Antibody Fv variants against an HTH iclR-type domain

The target is a bacterial HTH iclR-type domain-containing protein.

Target sequence: MSGCGSKELSGEHKQVLEALAKQGGPCGNKDIVEATGLDKKVVTSKITALKKKGLVDSPVRCKYGITEDGQAALKS

Starting Fv, numbered sequentially along each chain: VH: EVQLVQSGAEVKKPGASVKVSCKASGYTFTDYTMHWVRQAPGQGLEWIGYIAPDDGHTTYRRKFQGRVTMTADTSTSTVYMELSSLRSEDTAVYYCARLDTTSLAFDYWGQGTLVTVSS VL: DVQVTQSPSSLSASVGDRVTITCRSSQSIKDHKRGNYLSWYLHKPGKAPQLLIYEVSNRASGVPDRFSGSGSGTDFTLTISSLQPEDFATYYCQQYLNNLFTFGQGTKVEIK

This is the structural model for those sequences.
């Protein structure tokens, strides 16, 4: 379980966010799989969770980018 | 041809709300996010946020969070931006703009809506 | 926070002059794999902004050859090789990076 009542990141959520932060622009699932080495189903699941938390957004259909809140969550 | 047609000018008092519309035509409305950008007198362009009409998802610049609400009506291909708790510094021309999916630039803009906030 | 600063804030020029406008970003696109989303717009009073250049150097459809863009990293340039009467306007750069759409403060190009 990640973060008890906070925006703290753990495990695979952090890997996905870090990958998106390094891209600078919107990425599809395939791009994120390549950047993280995670399984495609895991990437899809983590993107969905991060989007619900407002840490990831989709300015273009089926492509994802880190938000201001997502960048803040990456800071220790 | 792509067109974005906005509602007419508004005059409001401080503390009121304004709702500006932007009607889209000439493309598949749900394929593109619609953005709002404003220009206050003597100032540059300022990005406010966007709405994704396909699912209603919105993202607002932090400065506007809590005061702005964007909605979309897919049956009329129209987006709306409502700004509440108006102040004199909200006096501006408000534009809707479509984000191109490849260039990530604003390729089509509405004609602008002047909102004047005065006592 | 991404900051985008244009220079100069205004300039006066004659028809036929070569005009150069610069745009500096607080964040380098070299630091990101997909950070080439810098665009330029022309804006006249009473009209909507018009896209001129996207992805640093690509002209939008219908934009004359006299407009060109260049740059990398944090520094970007719009050049008008021979200014025409219809080019007197305010010009804005805009950067997209990590879901932020940030405009420069604008450069007003006036006749004289």
């Amino acid at each position: 379980m990640s973060g008890c009542g906070s925006k703290e990141l753990s495990g695979e959520h952090k890997q996905v966010l870090e990958a998106l932060a390094k891209q600078g622009g919107p990425c599809g699932n395939k791009d994120i799989v390549e950047a993280t080495g995670l399984d495609k189903k895991v990437v899809t699941s983590k993107i969905t969770a991060l989007k619900k938390k407002g840490l990831v957004d989709s300015p273009v259909r089926c492509k994802y980018g880190i938000t201001e809140d997502g960048q803040a969550a990456l800071k220790s | 041809e792509v067109q974005l047609v906005q509602s007419g000018a508004e005059v409001k008092k401080p503390g009121a709300s304004v709702k500006v519309s932007c009607k889209a035509s000439g493309y598949t409305f749900t394929d593109y996010t619609m953005h709002w950008v404003r220009q206050a007198p003597g100032q540059g362009l300022e990005w406010i946020g966007y709405i994704a009409p396909d699912d209603g998802h919105t993202t607002y610049r932090r400065k506007f969070q809590g005061r702005v609400t964007m909605t979309a009506d897919t049956s009329t291909s129209t987006v709306y931006m409502e700004l509440s708790s108006l102040r004199s510094e909200d006096t501006a021309v408000y534009y809707c703009a479509r984000l191109d999916t490849t260039s990530l630039a604003f390729d089509y803009w509405g004609q602008g809506t002047l909102v004047t906030v005065s006592s | 926070d991404v900051q985008v600063t244009q220079s100069p804030s205004s300039l006066s020029a004659s028809v036929g002059d070569r005009v150069t406008i610069t745009c500096r970003s607080s964040q380098s696109i070299k630091d990101h794999k997909r950070g080439n989303y810098l665009s330029w717009y022309l804006h006249k009073p009473g009209k909507a902004p018009q896209l001129l250049i996207y992805e640093v150097s690509n002209r939008a459809s219908g934009v004359p050859d006299r407009f060109s863009g260049s740059g990398s990293g944090t520094d970007f340039t719009l050049t008008i090789s021979s200014l025409q009467p219809e080019d007197f306007a305010t010009y804005y750069c805009q950067q997209y990076l990590n879901n932020l759409f940030t405009f420069g403060q604008g450069t007003k190009v006036e006749i004289k």

All structures here are computed, and each effect on binding is a judgment of a predicted interface rather than a measurement.

The first variant is VL Tyr96Ile, in CDR-L3, where the tyrosine rests against Gly25 and Pro26 of a target loop. It is predicted to impair binding relative to the starting design. No reliable pose emerges, but a branched side chain may be a poor substitute for a flat ring lying against proline.

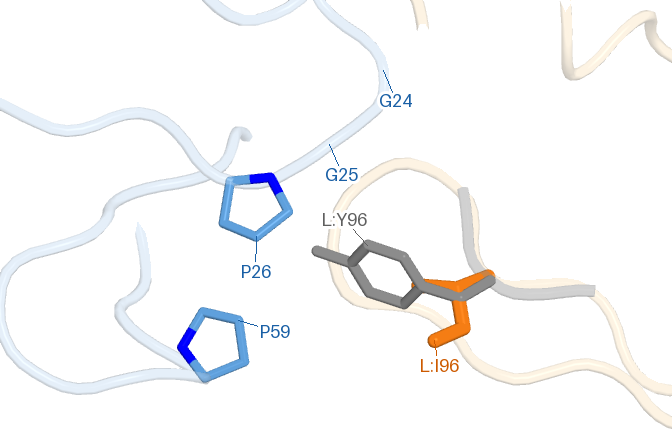
VL Tyr96Ile, overlaid on the earlier pose, with the old side chain gray, the new one orange, and target Gly24, Gly25, Pro26 and Pro59 blue. In every panel, a dashed line is a polar contact in that particular model; some don't hold up in repeat predictions, and the text doesn't count them.

VH Asp31Trp/VL His32Glu changes both chains. The CDR-H1 aspartate forms a salt bridge with target Arg61, while the CDR-L1 histidine hydrogen-bonds to the backbone of target Ala21 and lies along Lys22 to Gly24. The pair ranks worse than the start and cannot be placed with confidence. Losing either the charge pair or the histidine's fit could be responsible.

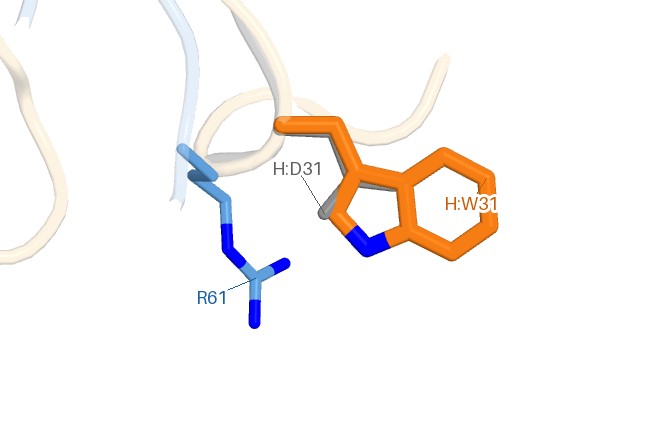
VH Asp31Trp beside target Arg61, overlaid on the earlier pose.

VH Thr33Asp/VL Asp31Asn replaces a threonine that contacts target Pro59 and hydrogen-bonds to its backbone, along with an aspartate that only grazes target Lys22. Predicted binding is much weaker, and the pose is uncertain. A carboxylate cannot donate a hydrogen bond and is costly to bury against proline, which makes the VH mutation a suspect, though the two are not separated.

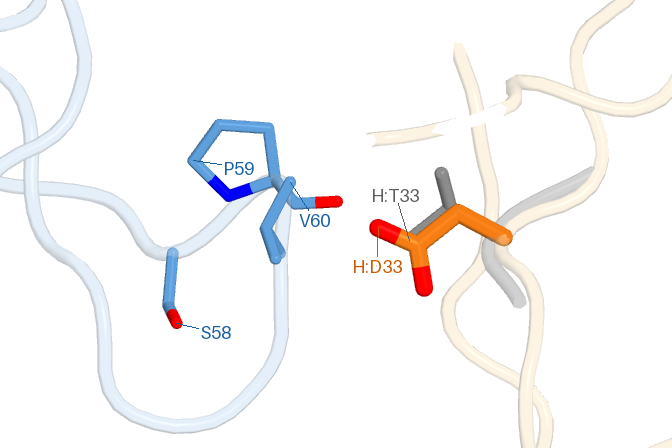
VH Thr33Asp near target Ser58, Pro59 and Val60, overlaid on the earlier pose.

VL Asp31Asn/Asn99Asp pairs the same CDR-L1 mutation with one in CDR-L3, where the asparagine sits against target Pro59 and Gly65. This ranks far worse than the start, again without a dependable pose. Putting a charge on that uncharged patch, near target Asp57, may be unfavorable. However, VL Asp31Asn could be contributing both here and in the previous variant.

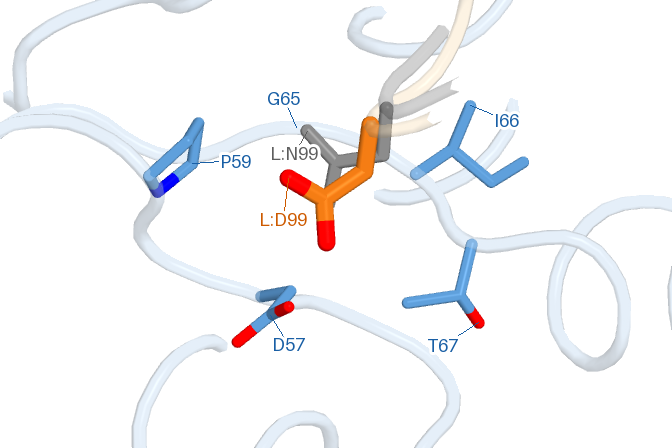
VL Asn99Asp near target Asp57, Pro59 and Gly65, overlaid on the earlier pose.

VH Tyr50Val replaces a CDR-H2 tyrosine that hydrogen-bonds to target Asp57 and leans on Pro59. It is predicted to improve binding greatly and becomes the running best. Valine hardly reaches target Asp57, but VH Asp55 gains a salt bridge with target Lys51, and VH His57 contacts that lysine and bonds to its backbone. Removing the bulky ring probably lets CDR-H2 settle against the target, outweighing losses such as the bond from VH Thr33 to target Pro59.

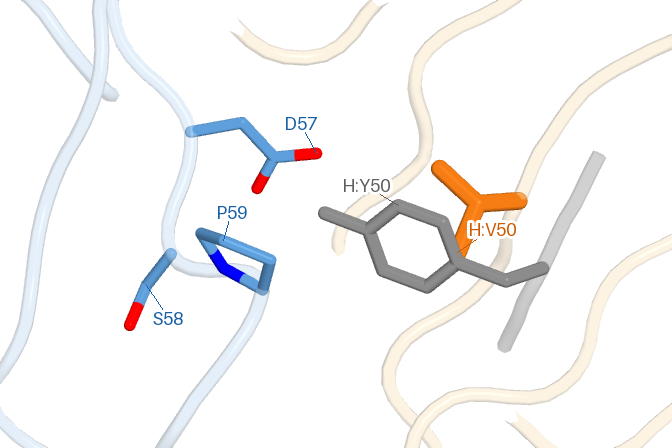
VH Tyr50Val beside target Asp57, Ser58 and Pro59.

On this background comes VH His57Arg/VL Asn98Phe. The histidine bonds to target Asp57 and the Lys51 backbone, while the asparagine bonds to the backbone of target Ala21 and Gly24 and touches Ile66. Predicted binding is far weaker. Arginine makes a salt bridge with target Asp57 and a bond to the Ser58 backbone, but brings its positive charge close to Lys51. Phenylalanine lies against target Glu68 and Gln71. Both charge repulsion and the loss of the asparagine's bonds may contribute.

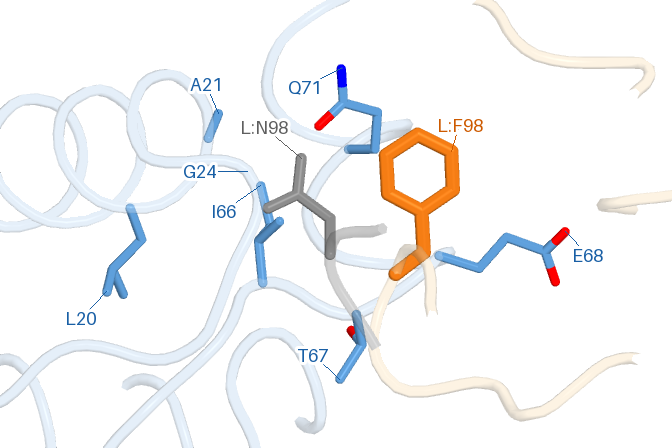
VL Asn98Phe among target Ala21, Gly24, Ile66, Glu68 and Gln71.

VL Asn98Tyr changes only that asparagine, with its bonds to target Ala21 and Gly24. The variant ranks far worse than the running best. Tyrosine keeps contact with target Ile66 and hydrogen-bonds to Gln71, but the backbone bonds disappear, as does the salt bridge from VH Asp55 to target Lys51. A short amide seems to fit this stretch of backbone in a way a long aromatic group cannot.

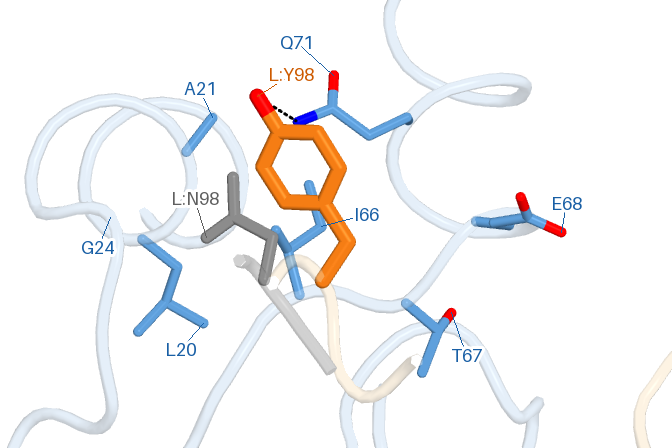
VL Asn98Tyr among target Ala21, Gly24, Ile66 and Gln71.

VL Tyr96Gln exchanges the ring lying on target Pro26 for a flexible amide. It is predicted to impair binding severely, and no trustworthy pose results. With both a nonpolar and a polar replacement falling short, the ring itself is probably what matters.

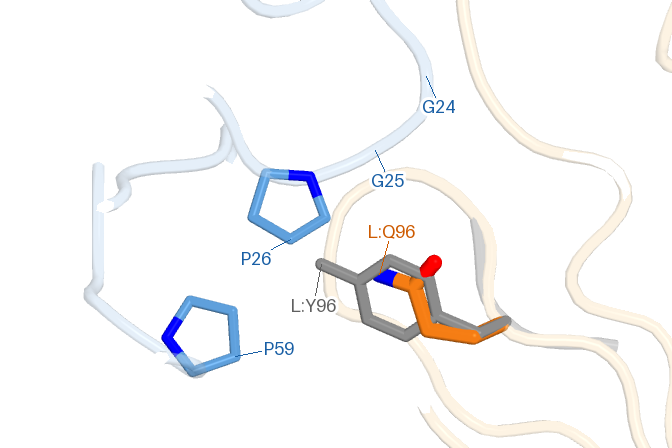
VL Tyr96Gln near target Gly24, Gly25, Pro26 and Pro59.

VL His32Glu now appears alone, replacing a histidine that touches target Lys22 and Gly24 in the running best. Predicted binding is much weaker. Its new contacts cannot be assigned, but the nearby lysine apparently does not compensate for trading a ring for a carboxylate. This mutation may therefore have hurt the earlier pair that contained it.

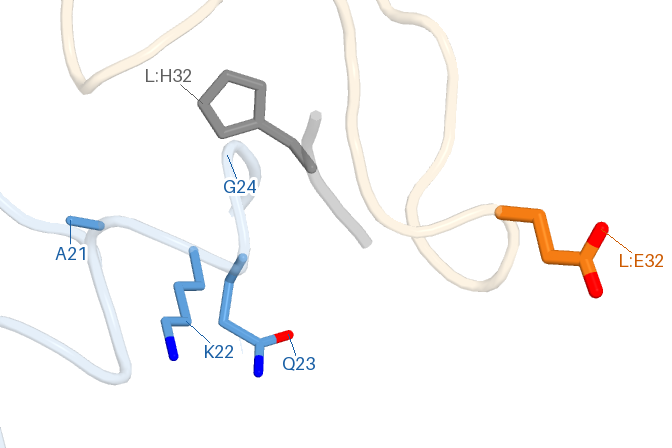
VL His32Glu along target Ala21 to Gly24, overlaid on the earlier pose.

VH Asp54Trp/VL Ile29Phe replaces a CDR-H2 aspartate salt-bridged to target Arg61 and a CDR-L1 isoleucine with no consistent target contact. The pair ranks better, and both mutations are carried forward. Tryptophan lies against target Val60 and Arg61, phenylalanine makes no lasting contact, and VH Thr33 regains its bond to the target Pro59 backbone. Covering valine and arginine with an indole may be worth more than an exposed salt bridge, although an indirect effect of VL Phe29 cannot be excluded.

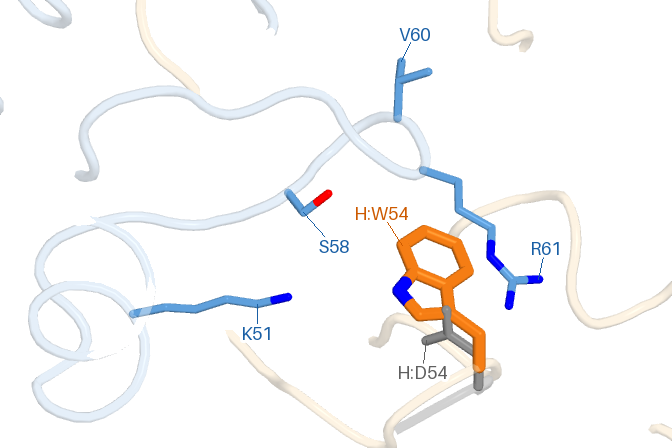
VH Asp54Trp near target Lys51, Ser58, Val60 and Arg61.

VL Arg34Tyr alters a CDR-L1 arginine that runs along target Gln23, Gly25 and Cys27, hydrogen-bonds to Gln23 and forms a salt bridge with target Asp31. It is predicted to impair binding. Tyrosine retains only the packing and backbone bond with target Gln23, suggesting that this position needs arginine's reach and positive charge.

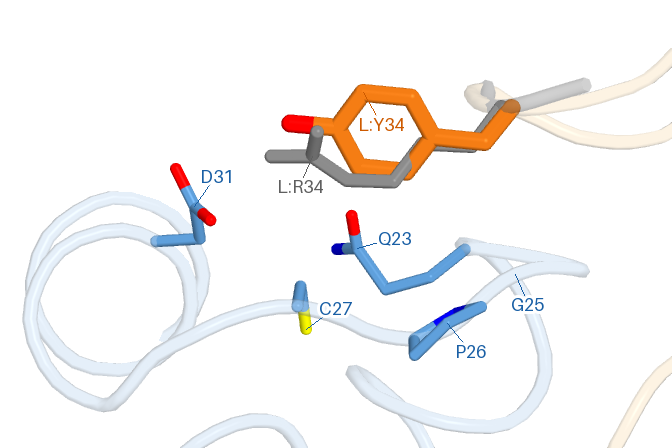
VL Arg34Tyr beside target Gln23, Gly25, Cys27 and Asp31.

VL Tyr96Arg puts a long, charged side chain in place of the ring on target Pro26. It ranks far worse than the running best. Arginine only brushes target Gly24 and Pro26, and nearby VL Asn98 loses its bond to target Ala21. The tyrosine may both cover the proline and help position the rest of CDR-L3.

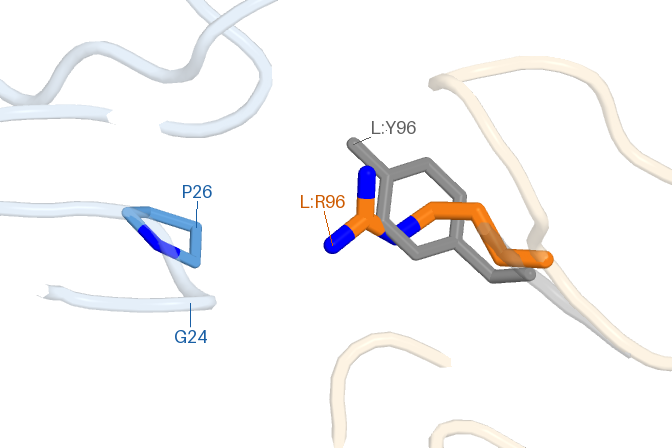
VL Tyr96Arg near target Gly24 and Pro26, with the earlier binder overlaid on the new pose.

VL Asn99Ile replaces an asparagine that now touches target Pro59 and Ile66 and bonds to the backbone of Gly65 and Ile66. Predicted binding is stronger, making this the running best. Isoleucine nestles against target Asp57, Pro59, Gly65 and Ile66, while VH Leu99 gains contact with target Pro59 and VL Leu100 with target Glu68. This largely nonpolar patch seems to reward hydrophobic packing more than the hydrogen bonds given up.

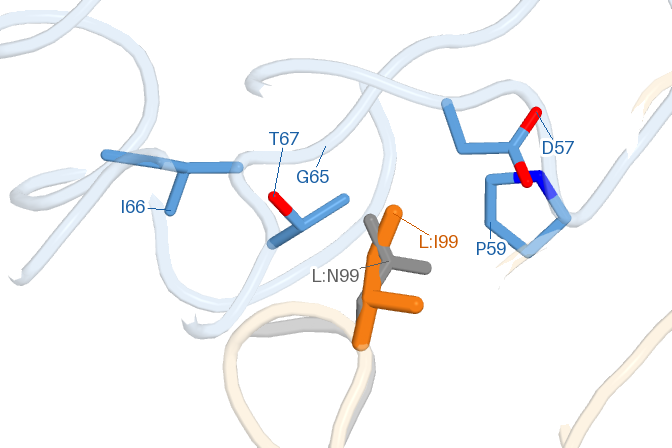
VL Asn99Ile among target Asp57, Pro59, Gly65 and Ile66.

VH Trp54Asp/VL Lys33Ile changes the tryptophan on target Val60 and Arg61, plus a lysine whose backbone pairs with that of target Lys22 and Gln23. It is predicted to impair binding sharply. Aspartate restores the salt bridge to target Arg61, but VH Asp55 and VH His57 lose their bonds to target Lys51. Isoleucine keeps the backbone bond to target Lys22 but not to Gln23. Either site could explain the drop, so the tryptophan's own contribution remains unresolved.

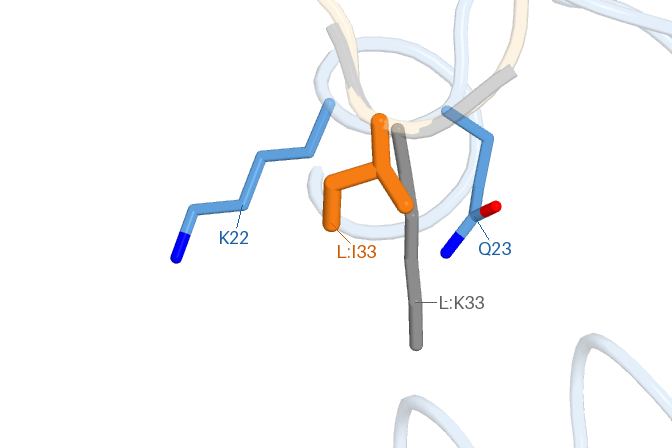
VL Lys33Ile beside target Lys22 and Gln23.

VL Asn98Tyr recurs, now next to VL Ile99, with the asparagine still bonded to the backbone of target Ala21 and Gly24. The variant ranks worse. Tyrosine again touches target Ile66 and bonds to Gln71 at the expense of those backbone bonds, which supports their importance in both backgrounds.

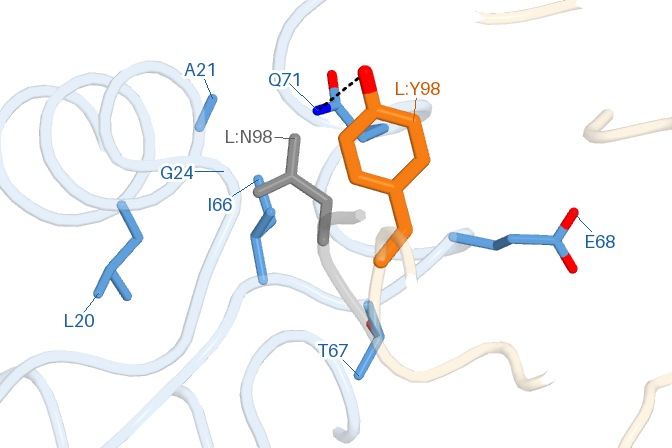
VL Asn98Tyr with target Ala21, Gly24, Ile66 and Gln71 around it.

The best design overall carries VH Tyr50Val/Asp54Trp and VL Ile29Phe/Asn99Ile. Its interface is confidently modelled, and its predicted binding is far stronger than that of the start.

Final Fv: VH: EVQLVQSGAEVKKPGASVKVSCKASGYTFTDYTMHWVRQAPGQGLEWIGVIAPWDGHTTYRRKFQGRVTMTADTSTSTVYMELSSLRSEDTAVYYCARLDTTSLAFDYWGQGTLVTVSS VL: DVQVTQSPSSLSASVGDRVTITCRSSQSFKDHKRGNYLSWYLHKPGKAPQLLIYEVSNRASGVPDRFSGSGSGTDFTLTISSLQPEDFATYYCQQYLNILFTFGQGTKVEIK

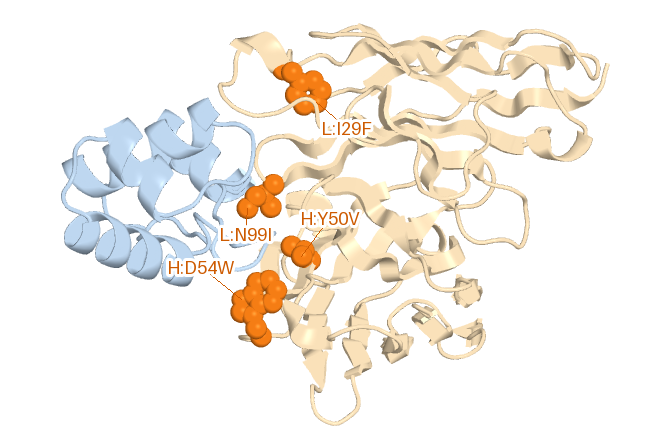
The final complex, with the target pale blue, the binder pale orange and the side chains that differ from the start as orange spheres.

Along target Ala21 to Cys27, the predictions favor close fit and backbone hydrogen bonds. That means an aromatic ring at VL 96 against target Pro26, a small amide at VL 98, histidine at VL 32, and a long, positive arginine at VL 34 reaching target Asp31. The backbone pairing of VL Lys33 also appears worth preserving.

Around target Pro59, they favor a hydrophobic side chain at VL 99 and a compact one at VH 50, with VH Asp55 and VH His57 engaging target Lys51. Tryptophan at VH 54 is favored together with phenylalanine at VL 29. They disfavor large aromatics at VL 98, loss of the ring at VL 96 and glutamate at VL 32. Aspartate at VH 33 or VL 99 and arginine at VH 57 also look unfavorable, though that evidence comes only from paired mutations.